# Mutating a nanobody against a DUF3127 protein

Our target is a DUF3127 domain-containing protein from Prevotellaceae.

Target sequence: MIHIEGPIIKILPEKSGISQSGREWRERDVVIEHVTSLQYPKNIVVTFRGAQVDVVNQLGNGDAVGCDISIDTREWQGRWFNAVTGYNLMKLK

Starting nanobody, numbered sequentially along its chain: QLQLVESGGGLVQAGGSMRLSCAASRNIDFFVMGWHRQAPGKQRELVAKIVFTSADYADSVKGRFTISRDNTKNTVYLQMNSLKVEDTAVYYCAARELMKSTLYWGQGTQVTVSS

Predicted structure:
């Protein structure tokens, strides 16, 4: 996994549901500015799932955080999509 | 679209303190706010920036300078402590709206640190 750090720019609404197997799932997307620059920032959207959502729910915009990310690429109808999943989320300071 | 007006510069002895202010013409809640400086014959360099509550500093000023903001006044501050002669420069306020690319600049304020 790749380690990233930076301020939270936006926390998206929590999503939840029940899978076809009957398992409850929760996720929450967080936008992190992982390359902090006034002129040339780089942002990444990270999806946190399950118990990690409880950690996200204690955080806000501007909090400096660190996490590990896993990137999984999927193809659908000739289009390629990256999915970024976050782990080990922690507030820095 | 966004106007930035710096104030608070001047002459100060080495080891002294000074506070710069940057008044914005409108709400800055969703802006990255920053201070840059340019010494004679040198390129403009980032000194400090703040996004929401997260502040970041150039290595040369860490521990001595503090950036802060007052959202009710649309104002950003730079508190400069333990000033050194090498801190002498024109200091510029800068702003960029989150998720946008346009960078706004103030007119600059001179800070002169005498030995």
């Amino acid at each position: 996994m790749i380690h990233i750090e930076g301020p939270i720019i936006k926390i998206l609404p929590e999503k939840s549901g029940i899978s076809q197997s009957g398992r409850e799932w929760r996720e929450r997307d967080v936008v992190i500015e992982h390359v902090t620059s006034l002129q040339y920032p780089k942002n990444i959207v990270v999806t946190f799932r399950g118990a990690q959502v409880d950690v996200v729910n204690q955080l806000g915009n501007g909090d400096a955080v660190g996490c590990d990310i896993s990137i999984d690429t999927r193809e659908w109808q000739g289009r390629w999509f990256n999915a970024v999943t976050g782990y080990n989320l922690m507030k820095l300071k | 679209q966004l106007q930035l007006v710096e104030s608070g510069g001047g002459l100060v002895q080495a080891g002294g303190s000074m506070r710069l202010s940057c008044a914005a013409s409108r709400n800055i809640d969703f802006f990255v706010m920053g201070w840059h400086r340019q010494a004679p014959g040198k390129q403009r360099e980032l000194v400090a920036k703040i996004v929401f509550t997260s502040a970041d500093y150039a290595d040369s000023v860490k521990g001595r300078f503090t950036i802060s903001r007052d959202n009710t006044k649309n104002t950003v501050y730079l508190q400069m402590n333990s000033l050194k002669v090498e801190d002498t420069a024109v200091y510029y306020c800068a702003a960029r709206e989150l998720m946008k690319s346009t960078l706004y600049w103030g007119q600059g304020t001179q800070v002169t640190v005498s030995s």

Every structure and every effect on binding here comes from computation, not experiment.

## K to V at position 49

Once we change K to V at position 49, in CDR2, the binder is predicted to grip the target more loosely. Neither version settles into a reliable pose, so contacts cannot tell us why. The starting design remains our parent sequence.

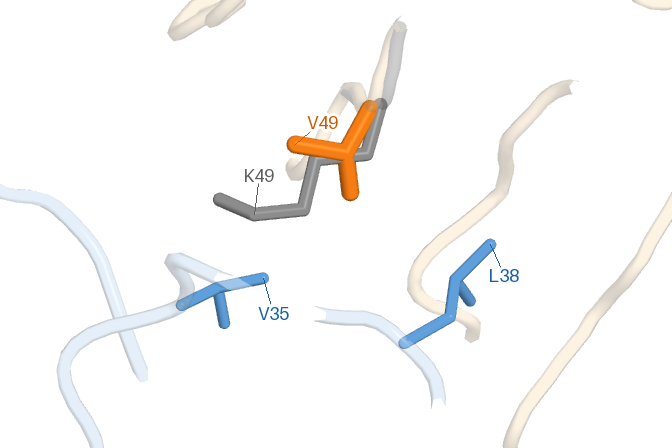
K to V at position 49 near target V35 and L38, with the old binder overlaid on the new pose, the old side chain gray, the new orange and target residues blue. These views use one predicted model apiece and draw its polar contacts as dashes; the discussion ignores those that don't recur across predictions.

## G to Q at position 34 and R to E at position 96

If we apply G to Q at position 34 in CDR1 and R to E at position 96 in CDR3, predicted binding goes down. The poses are again uncertain, and we cannot separate the two mutations. We keep neither.

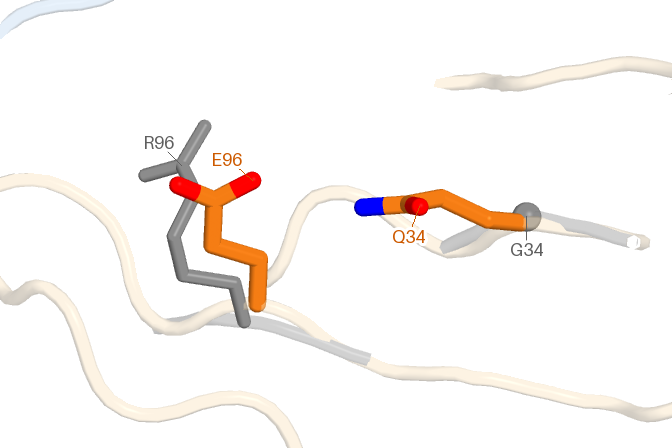
G to Q at position 34 and R to E at position 96, with the old binder overlaid on the new pose.

## S to Y at position 54 and M to L at position 99

In this binder, S to Y at position 54 with M to L at position 99 boosts predicted binding. We now have a credible pose: Y54 in CDR2 rests on target P7 and A64, while L99 in CDR3 grazes target V31 and N43. Both meet largely nonpolar strand surface, but this variant cannot divide the credit. The pair enters the parent sequence.

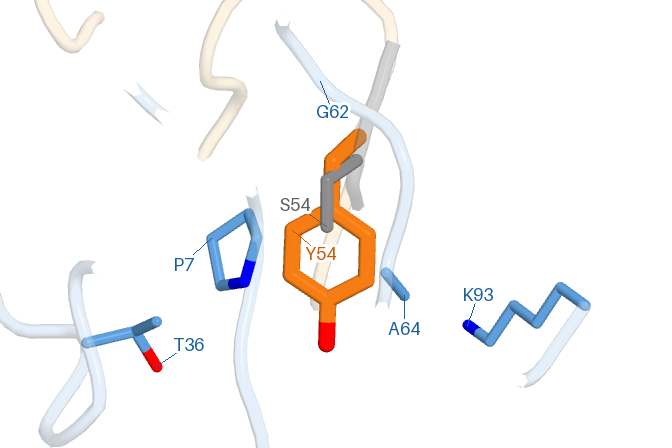
S to Y at position 54, with target residues including P7, G62 and A64.

## F to Y at position 52

What F to Y at position 52 produces is tighter predicted binding. The old CDR2 ring lies against target N61 and G62. Tyrosine keeps those contacts, reaches target I9 and hydrogen-bonds to its backbone, while binder L99 settles against target N43. Any of these additions might contribute. We carry Y52 forward.

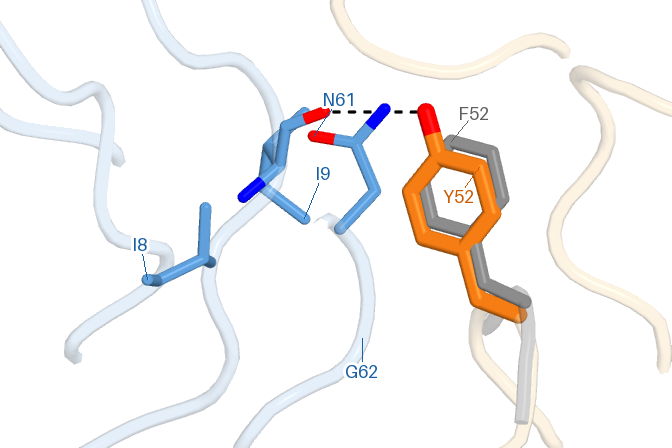
F to Y at position 52, beside target I8, I9, N61 and G62.

## L to Y at position 99

When we apply L to Y at position 99, binding is expected to weaken. Leucine sits against target I9 and N43. Tyrosine hydrogen-bonds to the I9 backbone and contacts target I9 and K10, but leaves N43. Perhaps the larger ring cannot fit where leucine does. L99 stays.

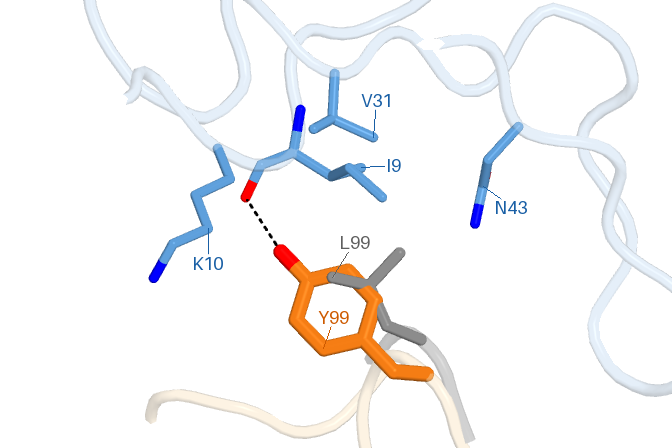
L to Y at position 99, among target I9, K10, V31 and N43.

## A to I at position 94

Our model estimates that A to I at position 94 leaves binding about the same. Either side chain, at the base of CDR3, meets target L38, and binder K49 now touches that leucine too. The extra bulk seems tolerated but unrewarded, so we keep A94.

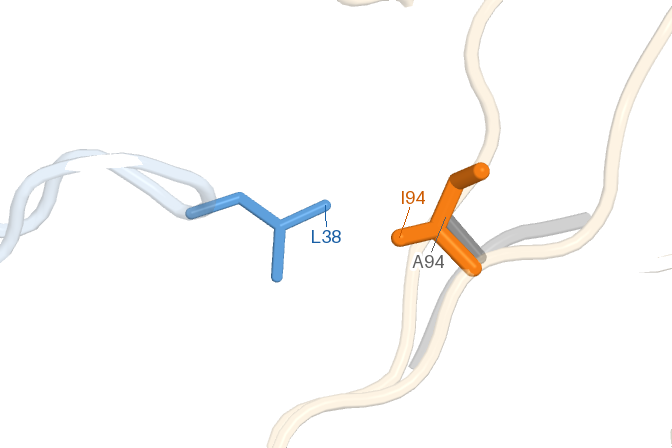
A to I at position 94, next to target L38.

## V to I at position 51

Once we change V to I at position 51, the binder is predicted to grip more tightly than the parent sequence. Valine, in CDR2, only skims target I9, E33 and G62; the longer isoleucine rests against target T36. That packing may outweigh binder K49 losing its hydrogen bond to the T36 backbone. We adopt I51.

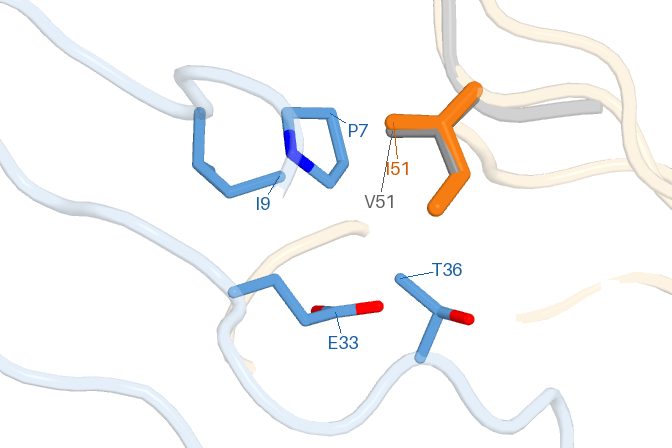
V to I at position 51, with target P7, I9, E33 and T36.

## Y to F at position 52

If we now apply Y to F at position 52, predicted binding stays roughly flat. The hydrogen bond to target I9 disappears, but the ring still covers target I9, N61 and G62, and binder K49 regains its bond to the target's T36 backbone. Unlike the earlier F52, this one reaches I9, suggesting that ring packing matters more than the hydroxyl. We retain Y52.

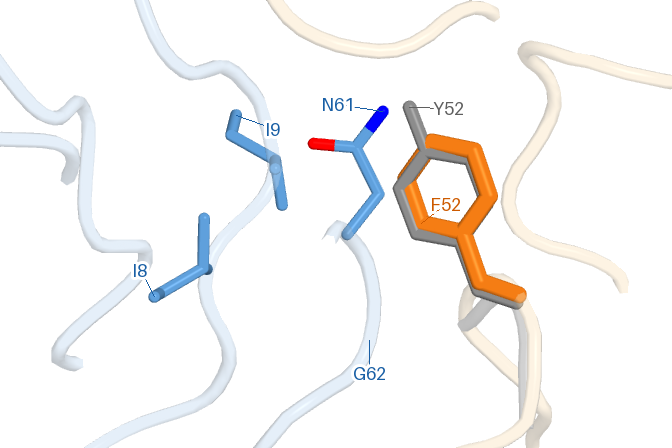
Y to F at position 52, beside target I8, I9, N61 and G62.

## L to V at position 99

In this binder, L to V at position 99 reduces predicted binding. Leucine's contacts with target I9 and N43 become marginal, although binder K49 recovers its bond to the target's T36 backbone. Valine looks too short, just as tyrosine looks too large. We stay with leucine.

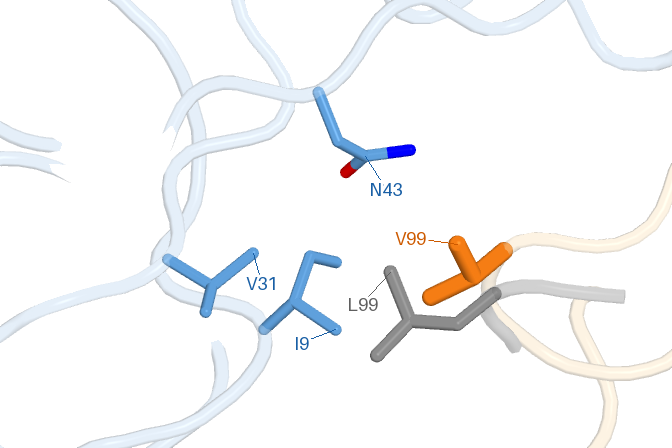
L to V at position 99, near target I9, V31 and N43.

## T to H at position 53

What T to H at position 53 produces is essentially unaltered binding in the model. Threonine, in CDR2, hardly reaches target G62. Histidine lies against target G62 and D63, hydrogen-bonding to the G62 backbone and to D63. Those bonds may only repay the cost of displacing water. T53 remains.

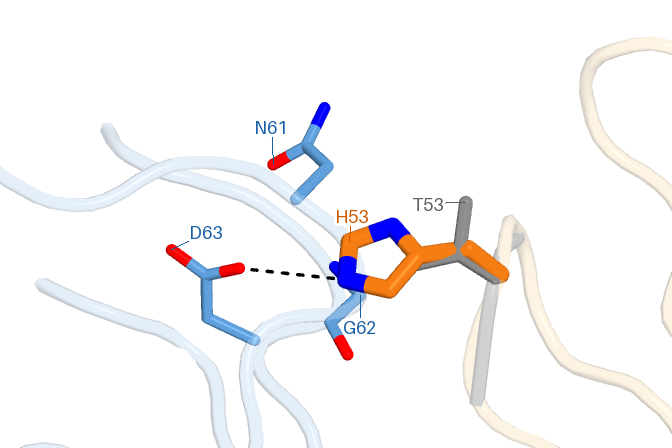
T to H at position 53, with target N61, G62 and D63.

## Y to V at position 52

When we apply Y to V at position 52, binding is expected to weaken sharply. Valine still meets target N61 and G62 but loses both packing and hydrogen bonding at target I9. Binder K49 also loses its hydrogen bond to target T36. Since phenylalanine is tolerated, the missing ring is the likely problem. We keep Y52.

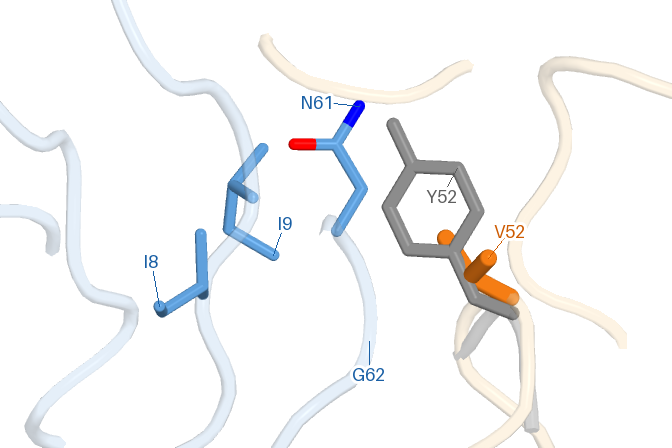
Y to V at position 52, beside target I8, I9, N61 and G62.

## Y to S at position 54

Our model estimates that Y to S at position 54 diminishes binding. Serine gives up target P7 and A64 and merely brushes target G62. This reversal isolates half of our earlier pair: Y54 contributes in its own right, probably by covering those small nonpolar residues. It stays.

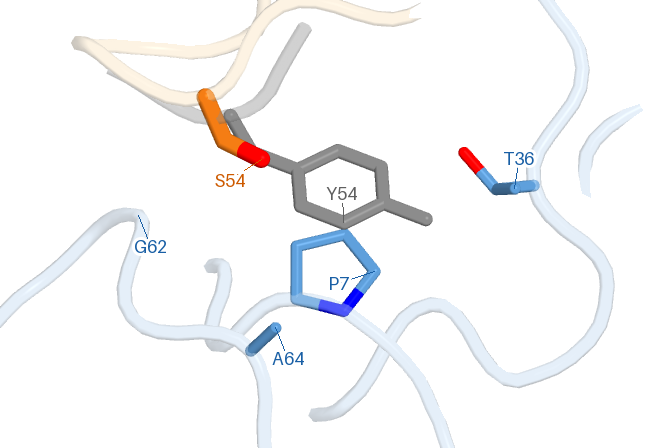
Y to S at position 54, with target P7, T36, G62 and A64.

## L to Y at position 98

Once we change L to Y at position 98, in CDR3, the predicted grip loosens. Both residues contact target I9. Elsewhere, binder I51 gains target P7, and binder K49 shifts its hydrogen bond from the side chain of target T36 to its backbone. These contacts offer no clear explanation. We retain L98.

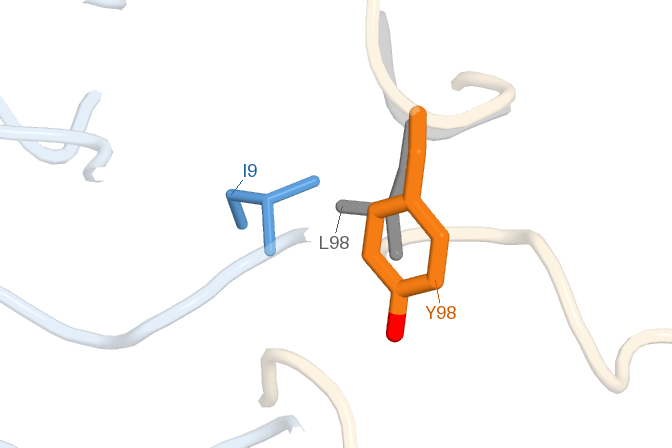
L to Y at position 98, next to target I9.

## I to Q at position 51

If we apply I to Q at position 51, predicted binding goes down steeply. Glutamine trades packing against target T36 for a hydrogen bond to target E33. Binder K49 gains a salt bridge to E33, and binder L46 meets target L38, yet these do not compensate. Partly burying a polar amide here may be costly. I51 stays.

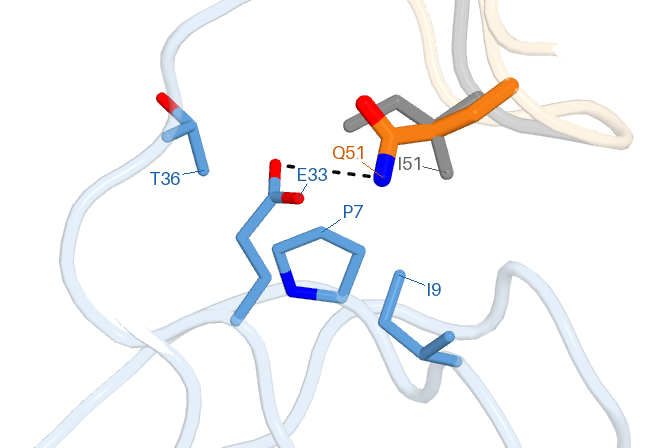
I to Q at position 51, with target P7, I9, E33 and T36.

## V to A at position 32

In this binder, V to A at position 32 boosts predicted binding. The smaller CDR1 side chain largely withdraws from target L38, and binder K49 regains its bond to the target's T36 backbone. That bond also returns in variants that fare worse, so it is not a sufficient explanation. Relief of crowding near L38 is one possibility. A32 joins the parent sequence.

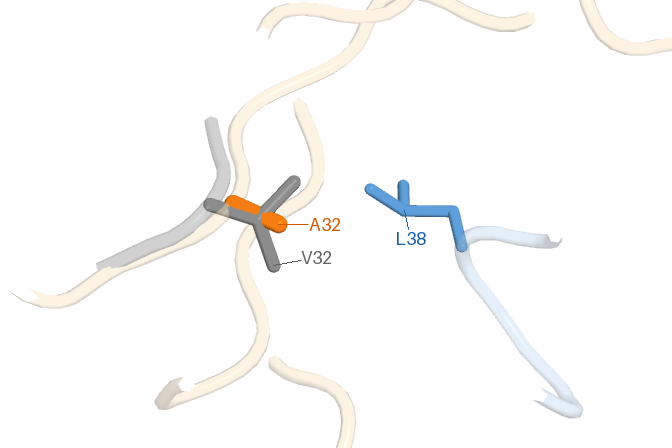
V to A at position 32, next to target L38.

## E to Q at position 97

What E to Q at position 97 produces is about the same predicted binding. Neither residue at this CDR3 position makes lasting contact with the target, which probably explains why removing the charge matters little. We keep E97.

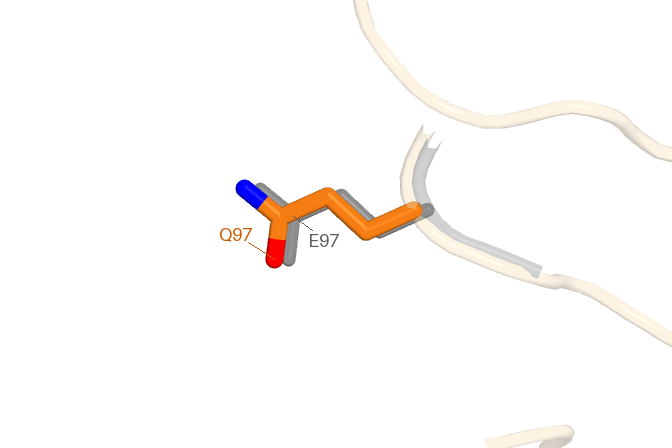
E to Q at position 97, with no target residue close enough to draw.

## R to Y at position 96

When we apply R to Y at position 96, binding is expected to weaken greatly. Arginine forms a salt bridge with target E33, hydrogen-bonds to the backbone of target S37 and L38, and leans on target P41. Tyrosine offers only packing against L38 and P41.

The neighbours rearrange too. Binder K49 exchanges its hydrogen bonds to target T36 for links to E33 and the S37 backbone, while binder L46 gains target L38 and binder L103 loses it. Arginine's charge and hydrogen-bond donors appear to organize this region, and we keep it.

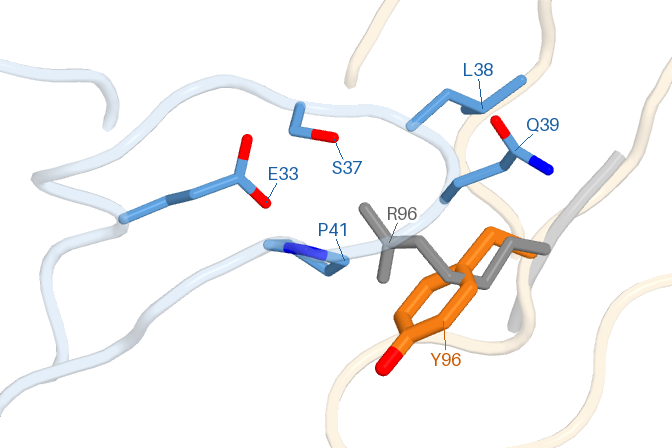
R to Y at position 96, among target E33, S37, L38, Q39 and P41.

## G to K at position 34 and Y to W at position 52

Our model estimates that G to K at position 34 with Y to W at position 52 greatly diminishes binding. Where glycine scarcely meets target L38, lysine hydrogen-bonds to its backbone. Tryptophan keeps tyrosine's packing partners but loses the bond to target I9.

Binder I51 and Y54 gain some packing, but binder R96 loses its salt bridge to target E33, and binder L103 leaves target L38 and Q39. Those losses could explain the drop, though we cannot blame either mutation alone. We take neither.

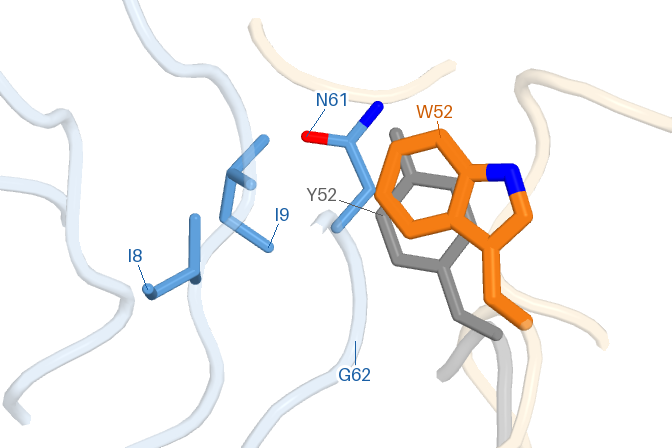
Y to W at position 52, beside target I8, I9, N61 and G62.

## G to M at position 34

If we apply G to M at position 34, predicted binding goes down. Methionine makes fuller contact with target L38 than glycine does, and binder Y54 gains target G62, but binder L103 loses target Q39. Bulk here may crowd the target loop. G34 remains.

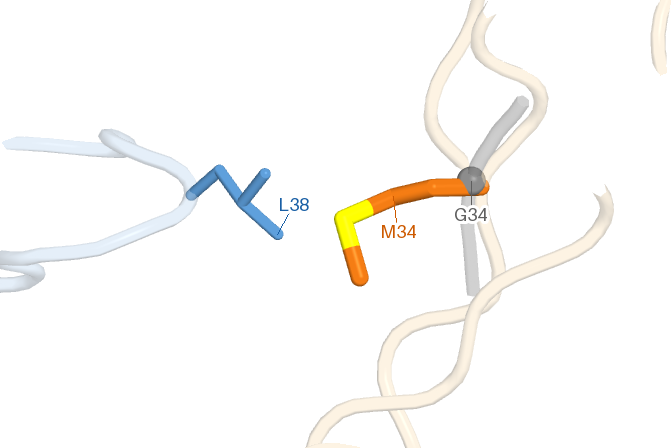
G to M at position 34, next to target L38.

## The resulting sequence and what the target wants

Our best design carries V to A at position 32, V to I at position 51, F to Y at position 52, S to Y at position 54 and M to L at position 99. It is predicted to bind far better than the start, with a confidently modelled interface.

Final sequence: QLQLVESGGGLVQAGGSMRLSCAASRNIDFFAMGWHRQAPGKQRELVAKIIYTYADYADSVKGRFTISRDNTKNTVYLQMNSLKVEDTAVYYCAARELLKSTLYWGQGTQVTVSS

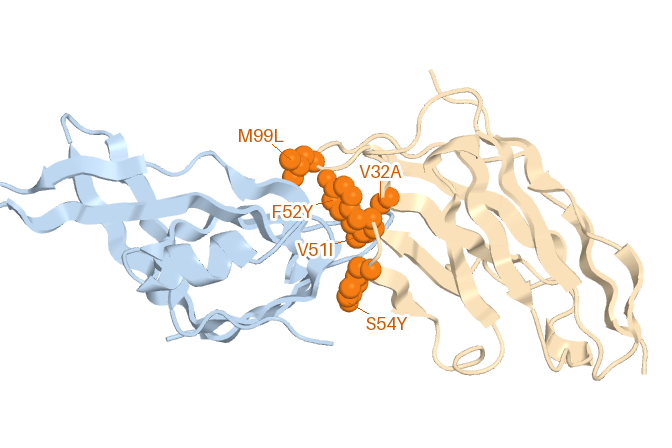
The whole final complex, with the target pale blue, the binder pale orange and side chains that differ from the start as orange spheres.

So what do the predictions favor? Against the target's strands and the adjoining N61, they favor well-fitted packing. In CDR2, that means tyrosine or phenylalanine at position 52 over target I9, N61 and G62, and tyrosine at 54 over target P7 and A64. In CDR3, it means leucines at 98 and 99 against target I9, with L99 also reaching target N43.

Around the target loop from T36 to P41, they favor arginine at position 96, linking the loop backbone to target E33. Binder K49 hydrogen-bonds to target T36, with nonpolar I51 alongside. Binder L103, which no variant tests, rests against target L38 and Q39. Positions 32 and 34 do best small.

The predictions argue against removing the rings at 52 or 54, replacing K49 or R96, putting a polar amide at 51, adding bulk at 34 or 98, and resizing L99. They also caution against chasing hydrogen bonds, since new ones at positions 51, 53 and 99 bring no predicted gain.